# Side-chain changes in a minibinder against a PD-(D/E)XK nuclease domain

The target was a PD-(D/E)XK nuclease domain-containing protein from Prevotellaceae.

Target sequence: MALLYSTQKKENFVFEEHFRFILKNIFYLCGFKVSEEQQMSAGRIDLVVETSENIYILELKMSDNGGVVSASYQISSRHYADAYAASSKPVISLALEFDRQSRGLIDWKKL

Starting binder sequence: MSEEEREKVEEAVEMFEQQEPVLEDLLVNGIANTEEEEERIKEVFREVKIAYREYIEELEEEEQ

In silico complex, binder last:
């Protein structure tokens, strides 16, 4: 556990990066194969989690008053379909809705 | 670790504790496919919660 805190670093917390880091480490500790998509120019966070039976694509959706986040997730989801087309496991997308004002996950939905 | 950094860590711990039920629900009910995966998820959340509580207790002792 001390290692988990030290990897969160001493610098300023950025809420989105902090939450993504916690999720990634939780999935890793649970024994799932986890990876991140690095091409998020709009600040969206996409994680790929492989379980024994499925491949889950987690699409982070920041729910603020502007609604800009929802446009970004459409671009990300198309790339995942191509990347995992050869996999023998079903690909399932989950939308995770985070609220910046309450600073947390407020809903999730299987797509 | 500076005092500012300790305050940020404490805030992160409080956020995790507030979010743990929703996060556990996501992993258990949205992602886990087997009973073994479900049990592992619950074990991890228990371990993380204990570690956070121990860390907070250490910080409080240093402030005495």
């Amino acid at each position: 556990m001390a290692l988990l805190y030290s990897t969160q670093k001493k610098e300023n917390f950025v809420f989105e990066e902090h939450f993504r880091f916690i999720l990634k480490n939780i999935f890793y500790l649970c024994g799932f194969k986890v990876s991140e998509e690095q091409q998020m120019s709009a600040g969206r966070i996409d994680l790929v989690v492989e379980t024994s039976e499925n491949i889950y694509i987690l699409e982070l959706k920041m729910s603020d008053n502007g609604g800009v986040v929802s446009a970004s997730y459409q671009i990300s989801s198309r790339h995942y379909a191509d990347a995992y087309a050869a996999s023998s496991k079903p690909v399932i997308s989950l939308a995770l809705e985070f609220d910046r004002q309450s600073r947390g996950l407020i809903d999730w939905k299987k797509l | 670790m500076s005092e500012e950094e300790r305050e940020k860590v404490e805030e992160a711990v409080e956020m995790f504790e507030q979010q743990e039920p929703v996060l556990e629900d996501l992993l258990v009910n949205g992602i886990a496919n087997t009973e073994e995966e479900e049990e592992r998820i619950k074990e991890v959340f228990r371990e993380v919660k204990i570690a956070y509580r121990e860390y907070i207790e250490e910080l409080e002792e240093e402030e005495q």

All structures and binding outcomes described here were predicted by computer, and none was measured.

## Trial 1: E14->S

In the binder's first helix, E14 made no lasting contact with the target. E14->S probably made no difference to binding. Serine was equally out of touch with the target, which suggested that this position contributed little to the interface. The starting design remained the baseline.

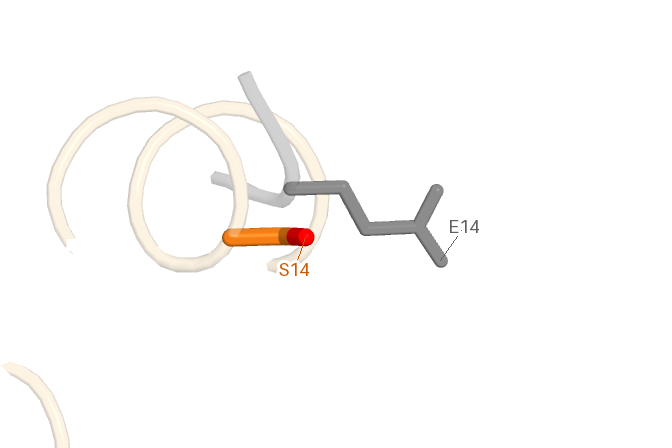
E14->S, with the old side chain gray and the new one orange; target residues, blue in these close-ups, are too distant to appear here. Dashes in these pictures mark polar contacts in a single prediction; some don't hold up in repeat predictions, and the text doesn't count them.

## Trial 2: L27->A

L27, further along the first helix, rested against the target's F27. Bearing the L27->A substitution, the binder was predicted to bind more strongly. Alanine still reached the same ring, so its methyl group may have supplied enough nonpolar contact while letting the helix sit more comfortably. This variant became the baseline.

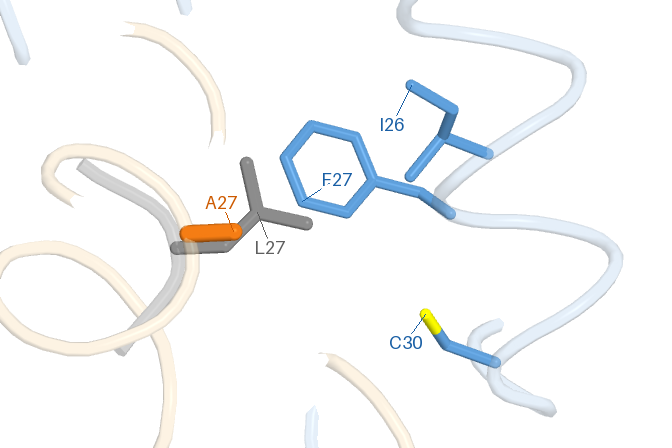
L27->A beside the target's I26, F27 and C30.

## Trial 3: A27->E

The binder's new A27, touching the target's F27, was changed to glutamate. With A27->E in place, predicted binding fell sharply, and no reliable model of the complex emerged. A longer, charged side chain was presumably hard to accommodate against a nonpolar surface, where it would give up water without finding a partner. Alanine was kept.

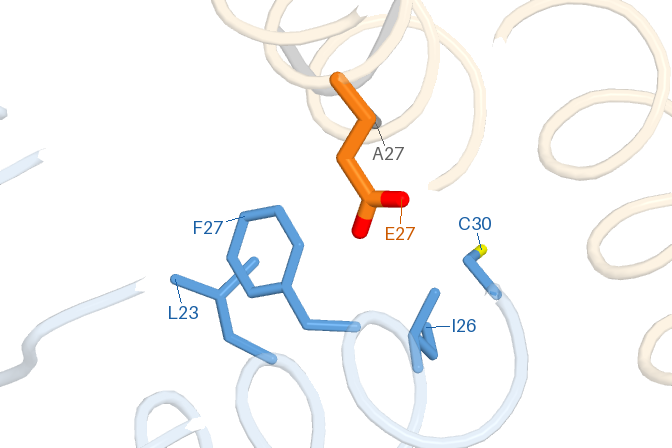
A27->E among the target's L23, I26, F27 and C30.

## Trial 4: A27->V

The same alanine, against the target's F27, was next changed to valine. In the predictions, the A27->V mutant looked like a step backward. Valine maintained that contact, but the binder's I31 lost the target's L58, and the binder's E37 lost its hydrogen bond to the backbone of the target's S52. Since alanine had outperformed leucine, glutamate and valine, space here was probably tight. The baseline stood.

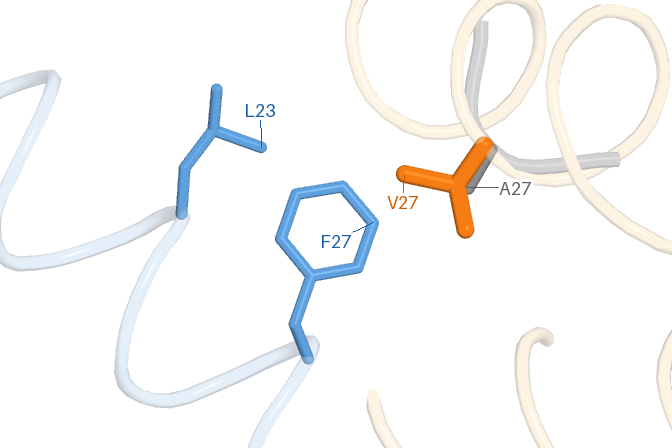
A27->V near the target's L23 and F27.

## Trial 5: L26->M

The binder's L26, in the first helix, lay against L96 and W108 in the target's strands. Judged against the baseline, the L26->M variant's modelled hold on the target was firmer.

Methionine retained both partners and also reached the target's L23 and L105. Nearby, the binder's Q19 gained contact with the target's F19, and the binder's L23 with the target's L105. Against this, the binder's D25 lost a hydrogen bond to the target's W108, and the binder's I31 lost the target's L58. The flexible, unbranched chain likely filled this hydrophobic hollow more fully than leucine had. The change was carried forward.

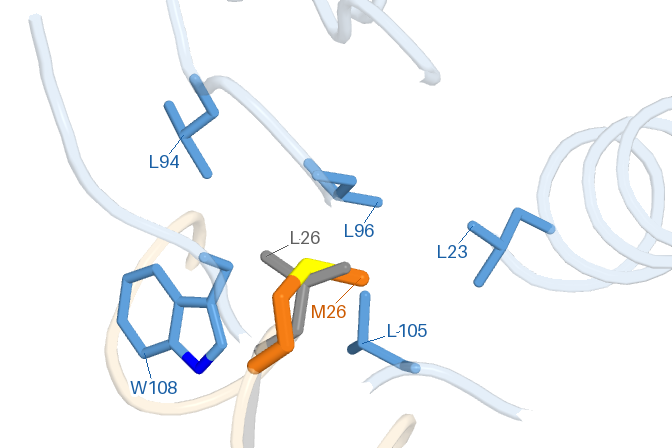
L26->M among the target's L23, L94, L96, L105 and W108.

## Trial 6: L23->Y/I41->H

The binder's L23, in the first helix, touched the target's F19 and L105, while its I41, in the second, touched the target's C30 and F32. The L23->Y/I41->H variant showed much poorer predicted binding and could not be placed on the target with confidence. Each change put a ring with polar atoms into a nonpolar contact, so either or both could have been responsible. Neither was retained.

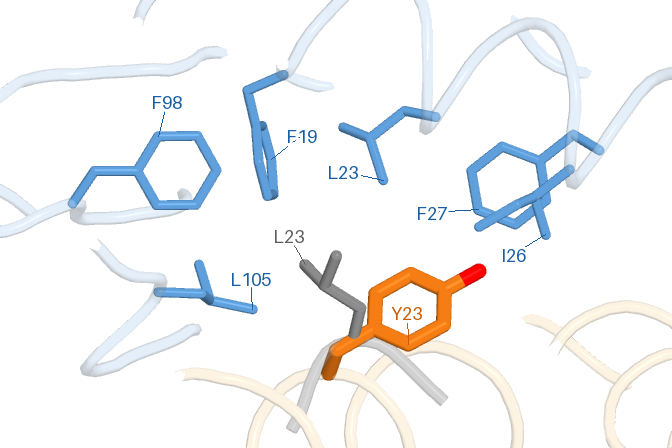
L23->Y, one change of the pair, surrounded by the target's F19, L23, I26, F27, F98 and L105.

## Trial 7: D25->E

By now, D25 in the binder's first helix only grazed the target's W108. D25->E probably left binding as it was. Glutamate made similarly faint contact, and a backbone hydrogen bond appeared between the binder's K8 and the target's H18 without evident benefit. The length of this acidic side chain seemed unimportant, and aspartate stayed.

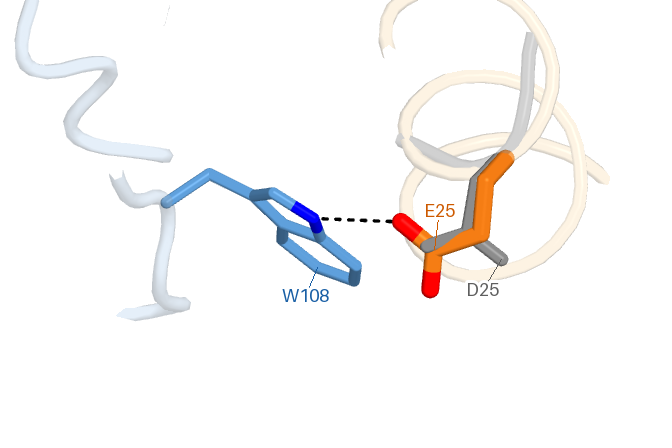
D25->E next to the target's W108.

## Trial 8: E37->L

In the binder's second helix, E37 lay against the target's F32 and formed a hydrogen bond with its S52. Bearing the E37->L substitution, the binder was expected to bind less strongly.

Leucine kept the F32 contact but could not make the hydrogen bond. The binder's loop residue N33 also lost its hydrogen bonds to the target's T51 and Y56 and its contact with E53, although the backbone of the binder's G30 gained a bond to the target's K110. A nonpolar side chain may have unsettled the polar network around N33. The change was dropped.

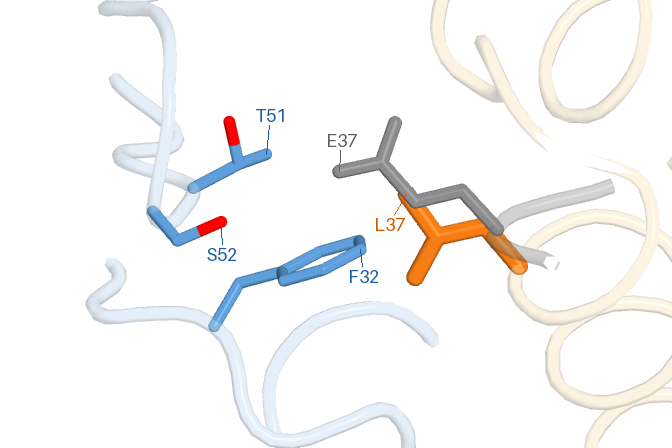
E37->L facing the target's F32, T51 and S52.

## Trial 9: F16->L

The binder's F16, in the first helix, covered I22 and I26 on a helix of the target. With F16->L in place, computed binding fell steeply. Leucine only brushed the two isoleucines, and renewed contact between the binder's I31 and the target's L58 did not compensate. The site apparently needed the reach and broad face of the ring as well as its hydrophobicity. Phenylalanine was kept.

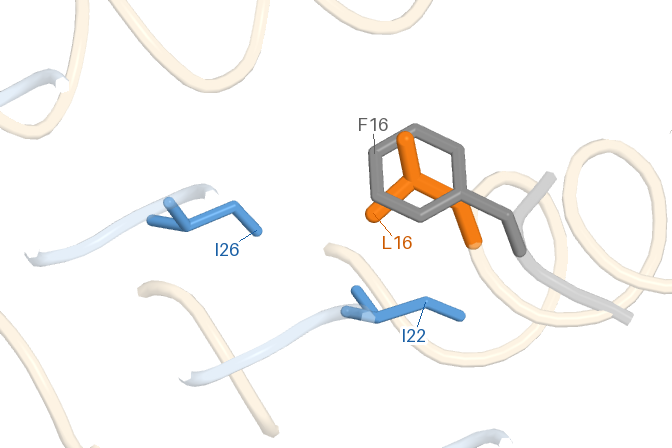
F16->L opposite the target's I22 and I26.

## Trial 10: E37->D

The binder's E37, with its contact to the target's F32 and hydrogen bond to S52, was shortened to aspartate. In the predictions, the E37->D mutant looked about level with the baseline.

Aspartate still touched F32 but lacked the bond to S52, while the binder's I31 regained the target's L58. The S52 bond therefore seemed dispensable. Unlike leucine, aspartate left the contacts of the binder's N33 intact, suggesting that an acidic or polar group mattered more than its exact reach. The baseline kept glutamate.

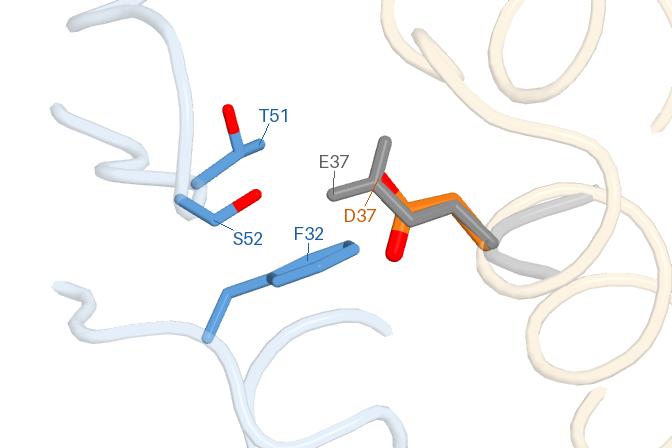
E37->D facing the target's F32, T51 and S52.

## Trial 11: M15->L/R40->K

The binder's M15, in the first helix, touched the target's F15, H18 and F19. Its R40, in the second, leaned on the target's C30 and formed a hydrogen bond to the backbone of L29. Compared with the baseline, the M15->L/R40->K variant had a firmer predicted hold on the target.

Leucine kept the target's H18 and F19 and traded F15 for R103. Lysine stayed against C30 but made no backbone bond. Leucine may have fitted the aromatic patch better, but the contacts gave no clear explanation, and neither change was tested alone. Both entered the baseline.

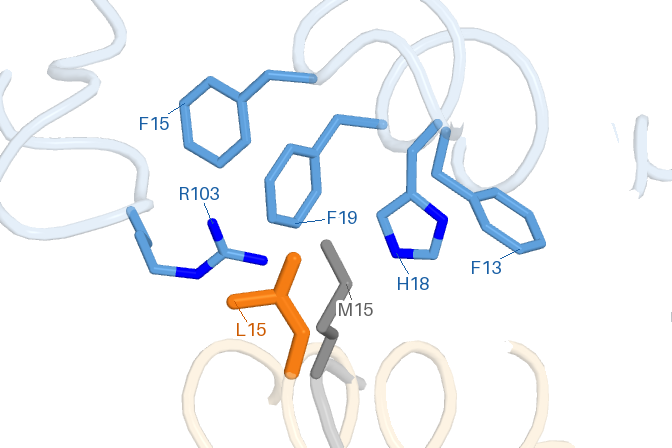
M15->L, one change of the pair, with the target's F13, F15, H18, F19 and R103.

## Trial 12: F45->V

F45, in the binder's second helix, sat against the target's I26. The F45->V variant showed far poorer modelled binding.

Valine still touched I26, but contacts shifted along the binder's first helix. Its L15 lost the target's H18, and its M26 left the target's L23 and L105 while picking up F27. Its D25 regained contact and a hydrogen bond with the target's W108. These distant effects suggested that the large ring helped position the two helices on the target. The baseline was unchanged.

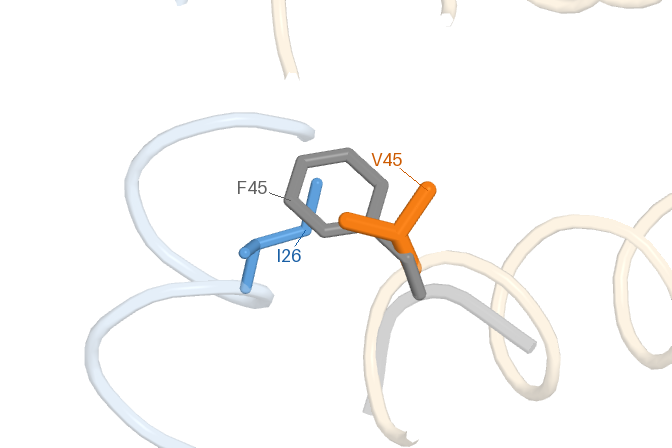
F45->V beside the target's I26.

## Trial 13: G30->W

The binder's G30, at the end of the first helix, lay just within reach of the target's Y56, L94, W108 and K110. G30->W probably impaired binding. Tryptophan settled against the target's L94 and W108, but the binder's N29 lost W108 and its I31 lost L94. The bulky ring seemed to displace its neighbors, and glycine's backbone freedom may also have suited the turn out of the helix. Glycine was retained.

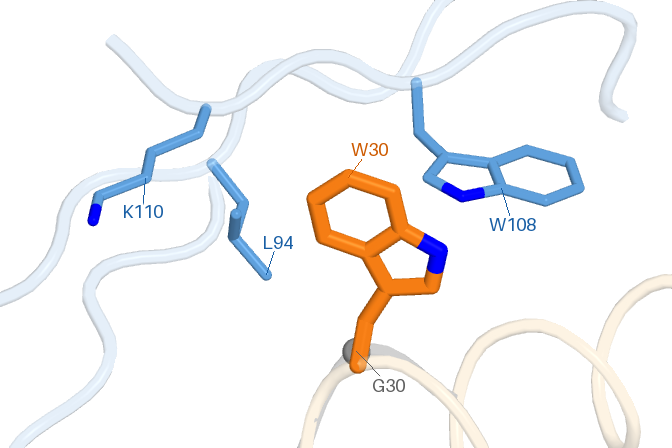
G30->W with the target's L94, W108 and K110.

## Trial 14: V44->R/F45->R

In the binder's second helix, V44 touched the target's I26, L29 and C30, and F45 shared the contact with I26. Bearing V44->R/F45->R, the binder was predicted to bind far less strongly, with no trustworthy bound arrangement. Adjacent positive charges were probably ill suited to this nonpolar face, though their separate effects could not be determined. Both changes were discarded.

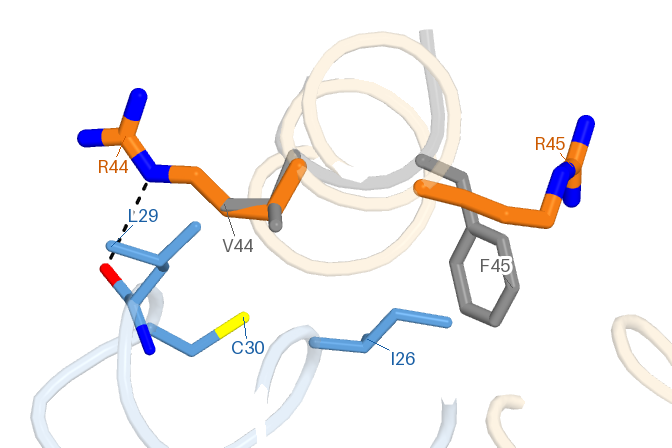
V44->R/F45->R at the target's I26, L29 and C30.

## Trial 15: F45->H

The binder's F45, against the target's I26, was next changed to histidine. With F45->H in place, predicted binding dropped heavily, and the binder's placement became uncertain. Histidine offered a ring, but a smaller and more polar one. Together with the valine result, this suggested that the position needed both bulk and hydrophobicity. Phenylalanine remained.

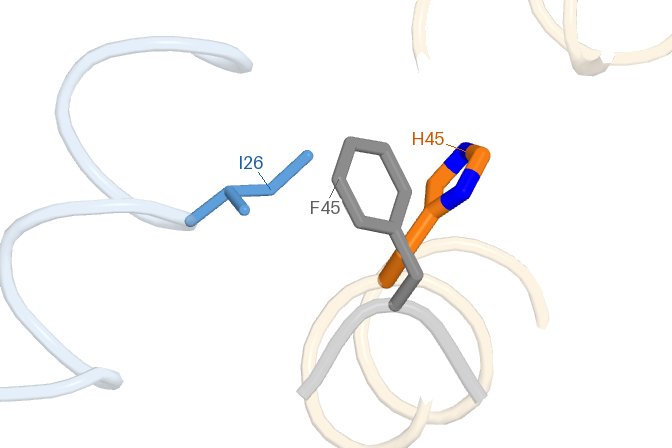
F45->H beside the target's I26.

## Trial 16: V48->A/A51->I

Further along the binder's second helix, V48 touched the target's I26, whereas A51 had no consistent partner. In the predictions, the V48->A/A51->I mutant looked like a long step backward.

The binder's A48 scarcely reached the target's I26, although its I51 met the target's L29 and its F16 gained contact with I26. Thinner cover from position 48 could have caused the decline, as could crowding by the new isoleucine. Neither change was adopted.

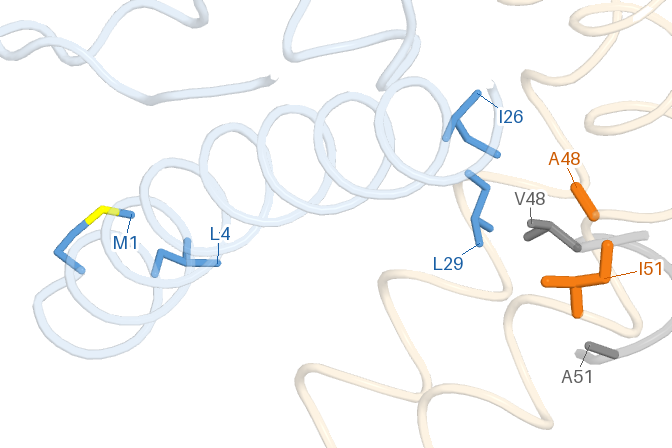
V48->A/A51->I near the target's M1, L4, I26 and L29.

## Trial 17: K8->F

K8, early in the binder's first helix, touched F13 in a loop of the target. Relative to the baseline, the K8->F variant's computed hold on the target was firmer.

Phenylalanine lay instead against E17, H18 and F21 on the target's helix, and the binder's A12 gained contact with the target's F21 and I22. The ring probably extended the hydrophobic interface and drew this end of the helix closer. This variant became the baseline.

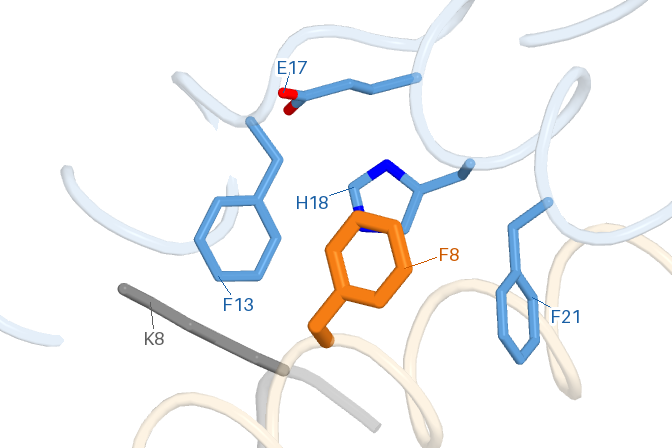
K8->F, with the old binder laid onto the new pose, near the target's F13, E17, H18 and F21.

## The resulting design

The best design carried K8->F/M15->L/L26->M/L27->A/R40->K. It had a confidently modelled interface and was predicted to bind far better than the starting design.

Final binder sequence: MSEEEREFVEEAVELFEQQEPVLEDMAVNGIANTEEEEEKIKEVFREVKIAYREYIEELEEEEQ

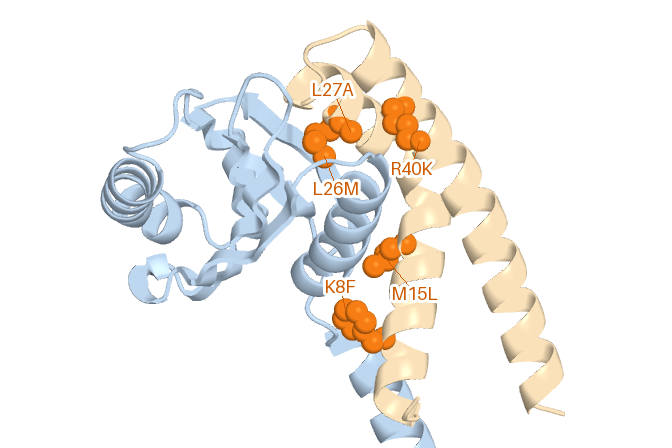
The whole final complex, with the target pale blue, the binder pale orange and the side chains that differ from the start as orange spheres.

## What the target wants from a binder

The predictions favored a largely hydrophobic interface with side chains sized to each site. On the binder's first helix, this meant phenylalanine at 8 against the target's H18 and F21, and another at 16 against its I22. Methionine at 26 suited the hollow formed by the target's L23, L96, L105 and W108, while alanine at 27 suited the close approach to its F27. On the second helix, the large nonpolar F45 was favored over the target's I26.

The binder's L15, L23, I31, I41, V44 and V48 completed the nonpolar surface, though none was tested alone. Polar contacts bordered it: in the final model, the binder's Q19 and N33 made hydrogen bonds, and its E4 and E11 formed salt bridges with the target's K9 and R103. Binder position 37 accepted either acidic residue, and the changes tried at 14 and 25 mattered little.

The predictions argued against smaller side chains at binder positions 16 and 45, added bulk at 27 and 30, leucine at 37, and charged or polar groups facing the target's nonpolar helix around I26 and F27.